Side-chain edits in a nanobody against a helix-turn-helix protein

A phenylalanine on the N-terminal strand of the target, a helix-turn-helix protein from Alphaproteobacteria, marked the site examined here. Neighbouring helices and loops, bearing several acidic residues, supplied the rest of the surface.

Target sequence: MSIRTREFDPARYLDNEDAIAAYVSDATESGNAQELAHALGVVARARGISDLSRRTGFTRQTLYKALSGEGNPELETIAKVADALGFRLTLVAKSGESAA

Starting nanobody: EVQLVESGGGLVQPGGSLRLSCAASGFTFSSYYMSWVRQAPGKGLEWIGRINTGGTAFYNPSLKSLVTISRDNSKNTLYLQMNSLRAEDTATYYCARIDYSEYDFGIYRLIWGQGTTVTVSS

This is the structural model for those sequences.
């Protein structure tokens, strides 16, 4: 029995706007779309799934697939979810990409 | 097979510091977010924080001033530095690899080891 698994909800520790902003910002550093989708999912759980579904017009099933971190969600879906959660998707130039 | 072996636990006096290590094997360590969790005797699991692939950490707000998580991807090793330890920090500390839940978005699926025990006592 060298491996144990347990599910854990990090949304329980996102109890203020600064923590939420930091969590999402950290996820964008990797450039990994699945990490961003998962991070938005954590925020969605912290703020309420029913509100997100209502505000975006997406079903809960669509939100589950888009925010699982295991799929390849459409950009439009991610943009609408981010907007409803109070974020704006932007591009920031990588001026220090090759710096160690 | 995934293996996570924690070390560095032991007895420490209140106010002291301790650095825990976690040796990872059986997977591409540098590709995974990692986490530390702890469980005090008779208590539920408490999240300490997690660290992304590039070494940026996010912490449980109640512990943020007391802990530092770091990683060395070239050594497949995760670290937890704890300072100003108190009796309530007595617990088994677990290193964990973060996977995602297939059916519940926004949920971590933690794969974790046997832990290392830290006792803070005078």
């Amino acid at each position: 029995m060298s491996i144990r698994t347990r599910e854990f909800d990090p949304a329980r520790y996102l109890d203020n706007e600064d923590a939420i902003a930091a969590y999402v910002s950290d996820a964008t550093e990797s450039g990994n779309a699945q990490e961003l989708a998962h991070a938005l999912g954590v925020v969605a759980r912290a703020r309420g799934i029913s509100d997100l579904s209502r505000r975006t017009g997406f079903t809960r099933q669509t939100l589950y697939k888009a925010l699982s971190g295991e799929g390849n969600p459409e950009l439009e879906t991610i943009a609408k979810v981010a907007d409803a959660l109070g974020f704006r998707l932007t591009l920031v130039a990588k001026s220090g990409e090759s710096a160690a | 097979e995934v293996q996570l072996v924690e070390s560095g636990g032991g007895l420490v006096q209140p106010g002291g510091s301790l650095r825990l290590s976690c040796a990872a094997s059986g997977f591409t360590f540098s590709s995974y977010y990692m986490s530390w969790v702890r469980q005090a005797p008779g208590k539920g699991l408490e999240w300490i924080g997690r660290i992304n692939t590039g070494g940026t950490a996010f912490y449980n707000p109640s512990l943020k001033s007391l802990v530092t998580i770091s990683r060395d991807n070239s050594k497949n090793t995760l670290y937890l530095q704890m300072n100003s330890l108190r009796a309530e920090d007595t617990a088994t500390y677990y290193c964990a690899r973060i996977d995602y839940s297939e059916y519940d978005f926004g949920i971590y699926r933690l794969i974790w080891g046997q832990g290392t025990t830290v006792t803070v006592s005078s």

Numbering is sequential along each chain, and all edits refer to the nanobody. All structures and effects came from computation, and none was measured experimentally.

In the starting model, nanobody Y108, L110 and W112 paired their backbones with target strand residues F8, R6 and R4. CDR2 lay against the target helix carrying Y23 and D26.

(1) N52E placed an acid in CDR2, where the asparagine had only grazed target D26 and E29. Predicted affinity decreased, and the complex could not be modelled reliably. Repulsion from those two target carboxylates was a likely cause.

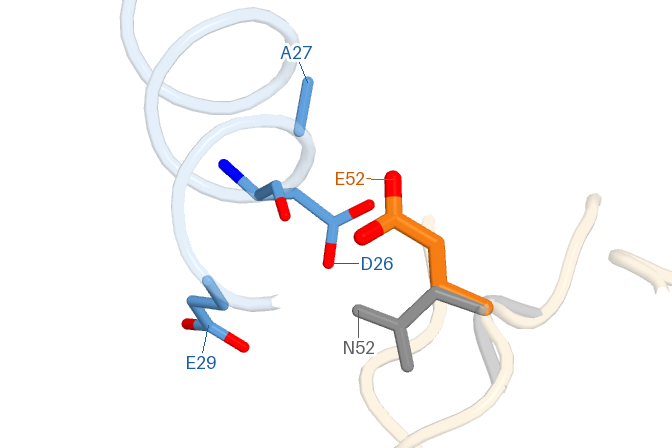
N52E laid onto the earlier design's pose near target D26, A27 and E29, with the old side chain gray, the new one orange and target residues blue. Only one of the repeated predictions is pictured each time, with dashes for its possible hydrogen bonds; only those that persist from model to model count as bonds in the text.

(2) L110I changed a CDR3 leucine that paired with the backbone of target R6 and rested against target F8. The result was a predicted loss, with no dependable binding geometry. Branching closer to the backbone may have fitted poorly between the paired strands.

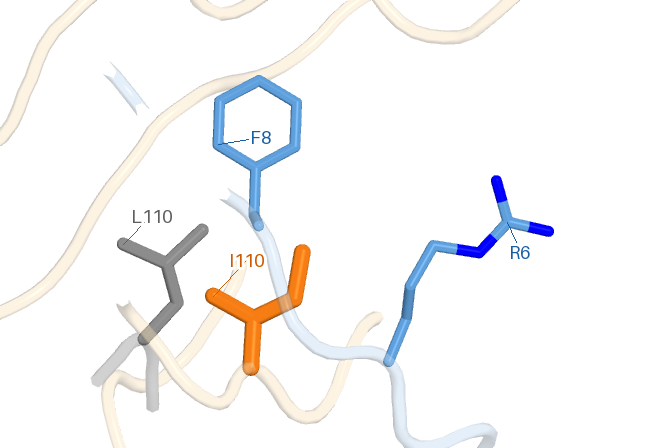
L110I beside target R6 and F8.

(3) F58L and F105P removed two aromatic rings. In CDR2, F58 had touched target L14, A19, A22 and Y23, while F105 in CDR3 had touched target G41, R45, I49, Y64 and L67. Predicted affinity was essentially unchanged, and the starting design was kept. L58 met target Y23 and D26, and P105 retained only target Y64 and L67. Either both rings were dispensable or opposing effects cancelled.

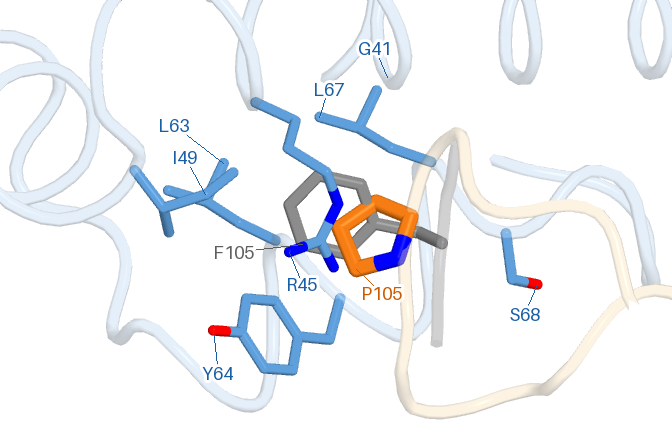
F105P among target G41, R45, I49, Y64 and L67.

(4) R50A was combined with S101T. CDR2 residue R50 had lain against target Y23 and formed a salt bridge with target D26, and CDR3 residue S101 had hydrogen-bonded to target E7. The pair was expected to hurt, and the nanobody's placement was uncertain. Loss of the salt bridge was a plausible cause, although neither edit was tested alone.

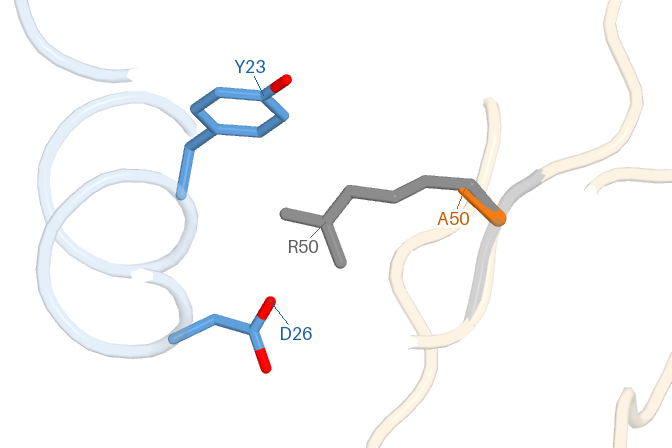
R50A laid onto the earlier design's pose, with target Y23 and D26.

(5) I107Q and Y108H altered adjacent CDR3 residues. I107 had contacted target E7, D9 and R45, with a backbone hydrogen bond to target H38. Y108, besides its strand pairing, had touched target F8, P10 and H38 and hydrogen-bonded to target Y23. The modelled interface deteriorated, leaving no trustworthy arrangement. More polar side chains may have covered this partly hydrophobic patch less well.

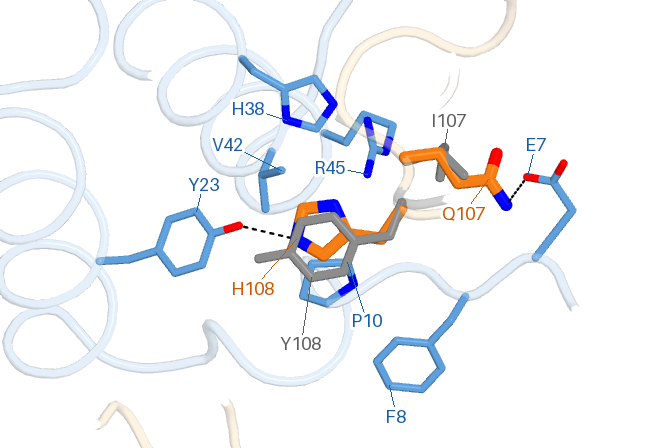
I107Q and Y108H with target E7, F8, P10, Y23, H38 and R45.

(6) F105A removed the ring that had contacted target helix residues G41, R45, I49, Y64 and L67. Predicted affinity increased greatly, making this the best design so far. A105 still touched target Y64 and L67. Nanobody Y33 and R50 gained contacts with target A27, and nanobody W47 with target Y23, while nanobody P61 left target Y13. The smaller residue may have let the nanobody settle more favorably. In design 3, proline's rigidity or the accompanying F58L could have offset such a benefit.

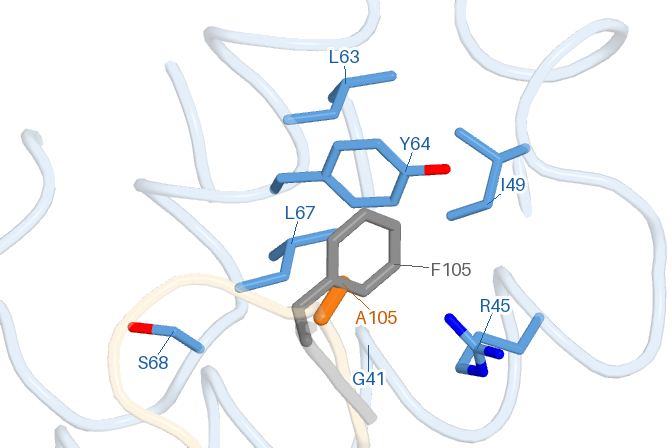
F105A facing target G41, R45, I49, Y64 and L67.

(7) With F105A carried forward, F58Y added a hydroxyl and Y108F removed one. F58 had touched target L14, A22, Y23 and D26, and Y108 had kept its contacts, including the hydrogen bond to target Y23. A large predicted loss followed, without a reliable model of the complex. Losing that bond or crowding the target helix at nanobody position 58 could have been responsible.

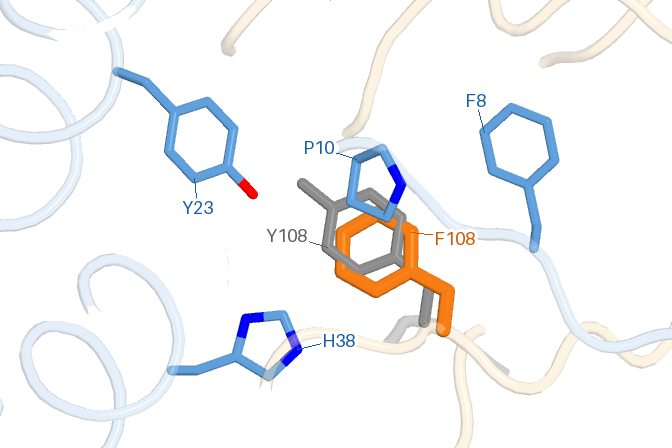
Y108F with target F8, P10, Y23 and H38.

(8) Y100K and G106D introduced charges into CDR3. Y100 had hydrogen-bonded to target E35 and touched target H38, G69 and E70, while G106 had made a backbone hydrogen bond with target L67. Predicted affinity decreased sharply, and the nanobody could not be placed with confidence. The loop may have needed the ring at 100, glycine's flexibility at 106, or both.

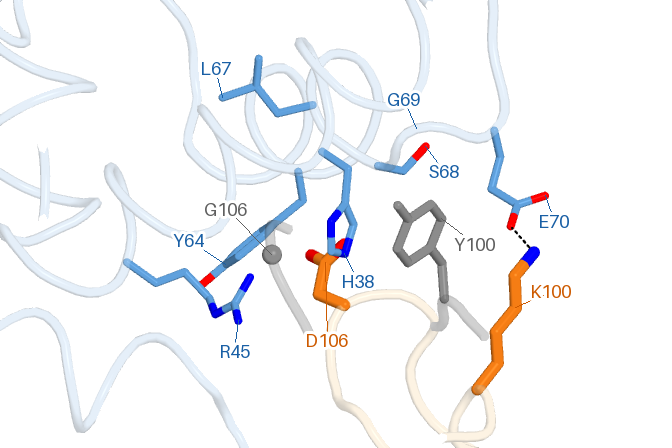
Y100K and G106D near target H38, R45, L67, G69 and E70.

(9) R50V was paired with L110N. R50 had hydrogen-bonded to target Y23 and touched target A27, and L110 had lain along target R6 and F8. These edits were expected to hurt greatly and yielded no convincing complex. Valine lacks arginine's reach, and asparagine was probably a poor partner for the target F8 ring, but the two effects were not separated.

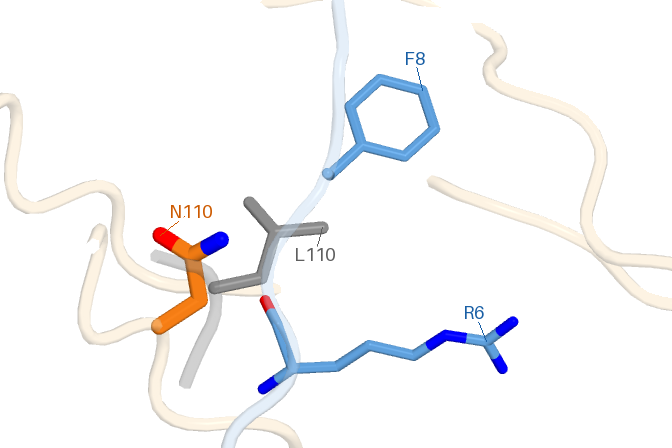
L110N laid onto the earlier design's pose, with target R6 and F8.

(10) N52K came with E102P in CDR3. N52 had hydrogen-bonded to target E29 and the backbone of target D26, whereas E102 had scarcely reached target S68 and E70. The modelled interface improved, and both edits joined the best design so far. K52 kept the backbone bond and formed salt bridges with target D26 and E35, and P102 rested on target E70. Nanobody R109 also gained a salt bridge with target E7. Adding a base and removing an acid probably suited this acidic surface, consistent with design 1, though neither edit could be credited alone.

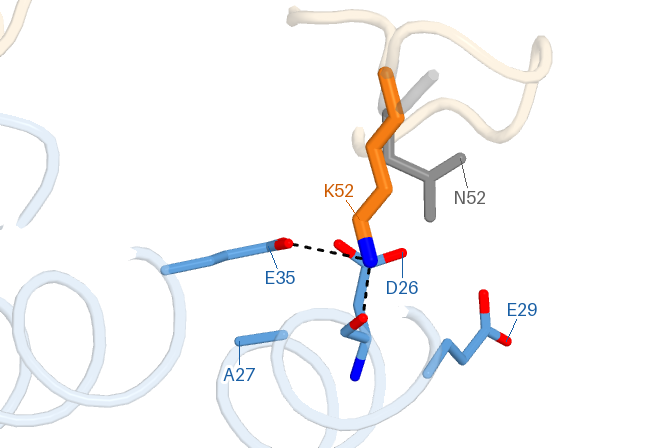
N52K among target D26, A27, E29 and E35.

(11) Y100P and I107T replaced a ring touching target H38, G69 and E70 and an isoleucine touching target E7, F8, D9 and R45. The predicted loss was large. P100 only brushed target E70, and T107 gained a hydrogen bond to target E7 but lost target F8. Reduced packing at either position was a likely explanation.

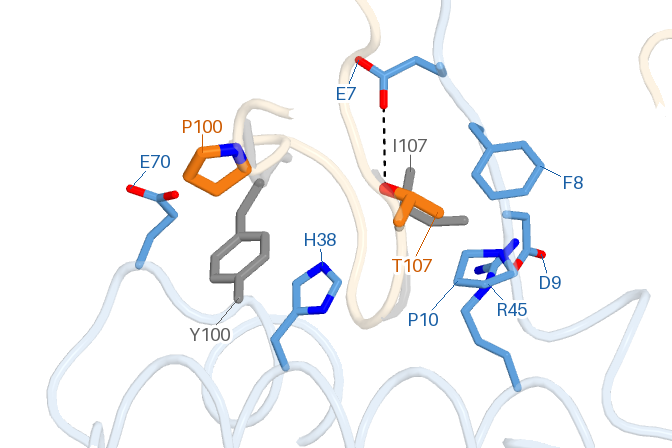
Y100P and I107T with target E7, F8, D9, H38, R45 and E70.

(12) Y100F removed only the hydroxyl from the ring lying against target H38, G69 and E70. Predicted affinity decreased. F100 kept the same partners, although nanobody W112 lost contact with target T5. The local contacts did not explain the result.

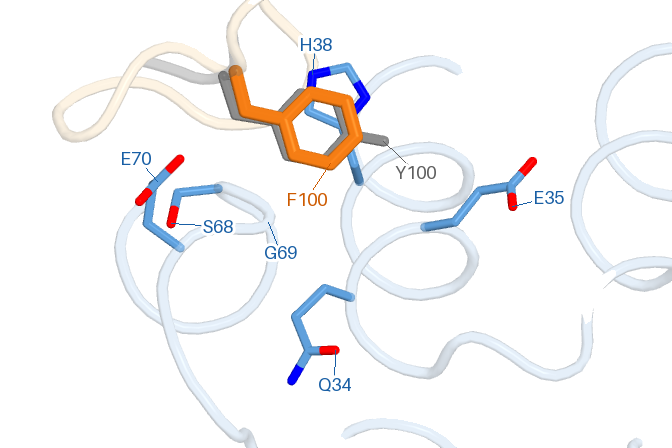
Y100F near target E35, H38, G69 and E70.

(13) I107S and I111E made two CDR3 isoleucines polar. I107 had covered target E7, F8, D9 and R45, and I111 had touched target I3. The modelled interface deteriorated markedly. S107 kept only its backbone bond to target H38, while E111 still met target I3. Lost packing at 107 would fit designs 5 and 11, but the new acid may also have contributed.

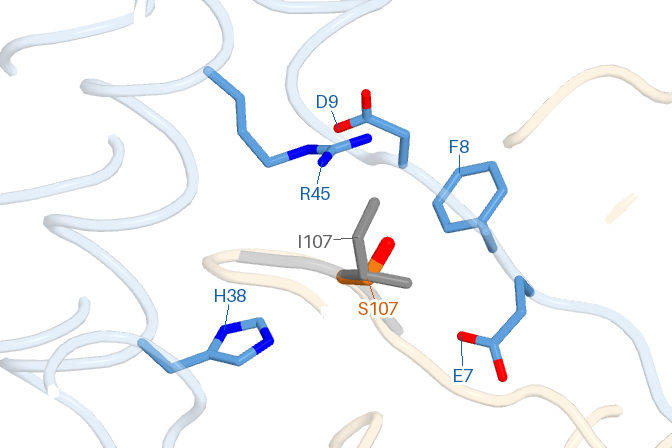
I107S with target E7, F8, D9, H38 and R45.

(14) Y33W enlarged a CDR1 residue that had both touched and hydrogen-bonded to target E35. The edit was expected to hurt. W33 stayed against target E35 without the hydrogen bond. Nanobody A105 lost its backbone bond to target R45, and nanobody W112 left target T5. These losses may have outweighed any benefit of the larger ring in this setting.

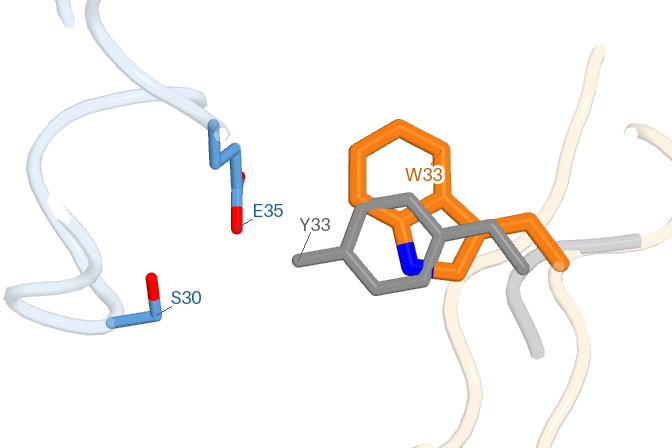
Y33W beside target S30 and E35.

(15) R50Q and Y108G replaced the arginine bridging to target D26 and the tyrosine lodged among target F8, P10, Y23 and H38. Predicted affinity decreased steeply, and no credible binding mode emerged. Removing the charge, the ring or both probably deprived the interface of an anchor.

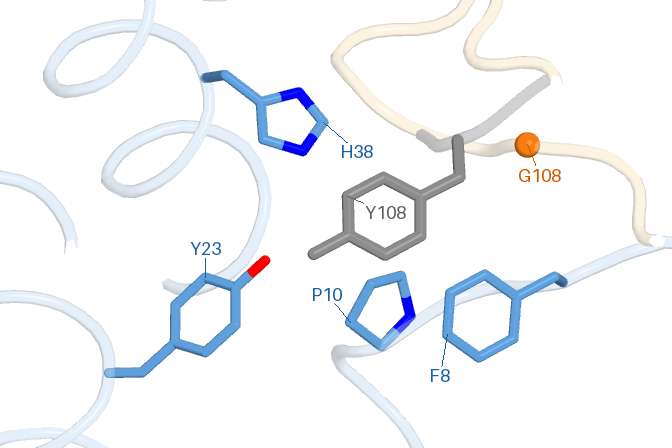
Y108G with target F8, P10, Y23 and H38.

(16) Y33W and Y100F were applied together, replacing the tyrosines that contacted target E35 and target H38, G69 and E70, respectively. The result was a predicted gain, although each edit alone had been a predicted loss. Both new rings kept those partners, nanobody K52 added packing against target E35, and nanobody R109 lost its salt bridge with target E7. The two rings may have adjusted jointly around target E35, but the contacts did not clearly explain the reversal.

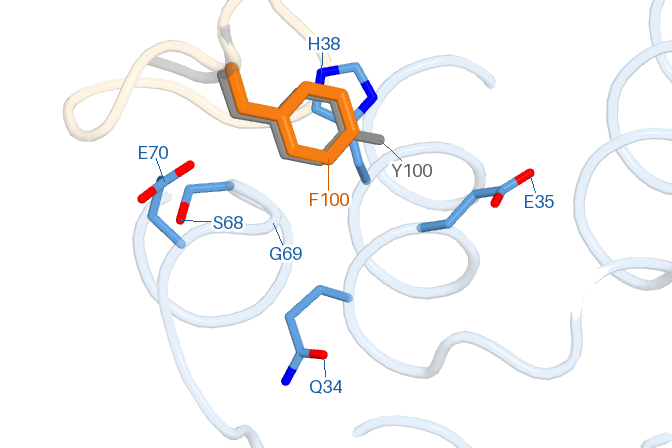
Y100F with target Q34, E35, H38, S68, G69 and E70.

Design 16 was the best overall. It carried Y33W, N52K, Y100F, E102P and F105A, had a confidently modelled interface, and showed a large predicted gain over the start.

Final nanobody: EVQLVESGGGLVQPGGSLRLSCAASGFTFSSYWMSWVRQAPGKGLEWIGRIKTGGTAFYNPSLKSLVTISRDNSKNTLYLQMNSLRAEDTATYYCARIDFSPYDAGIYRLIWGQGTTVTVSS

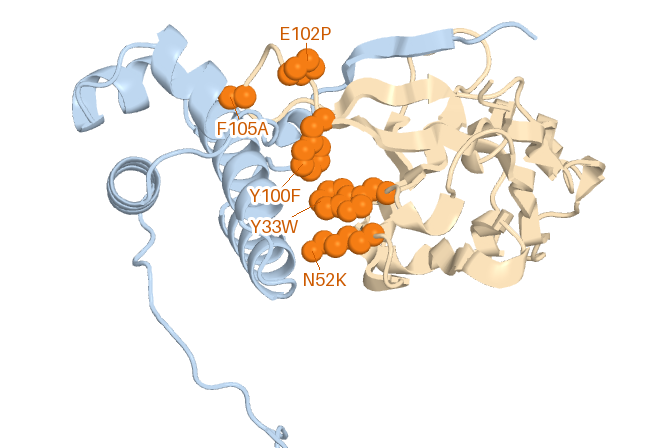
The whole final complex, with the target pale blue, the nanobody pale orange and side chains that differ from the start as orange spheres.

The predictions favored a binder that paired with the target strand through Y108, L110 and W112 and surrounded target F8 with its own W47, I107, Y108 and L110. They favored basic residues at nanobody positions 50 and 52 facing target D26, with K52 also reaching target E35. Small residues suited the helix at target Y64 and L67, with alanine at 105 the clearest single predicted gain and glycine retained at 106. Proline at 102 was favored in combination with K52, and tryptophan at 33 and phenylalanine at 100 only as a pair. The predictions disfavored glutamate at 52 and isoleucine at 110. On evidence from paired edits only, they also disfavored polar residues at 107, non-aromatic residues at 100, and every tested replacement of nanobody R50 or Y108.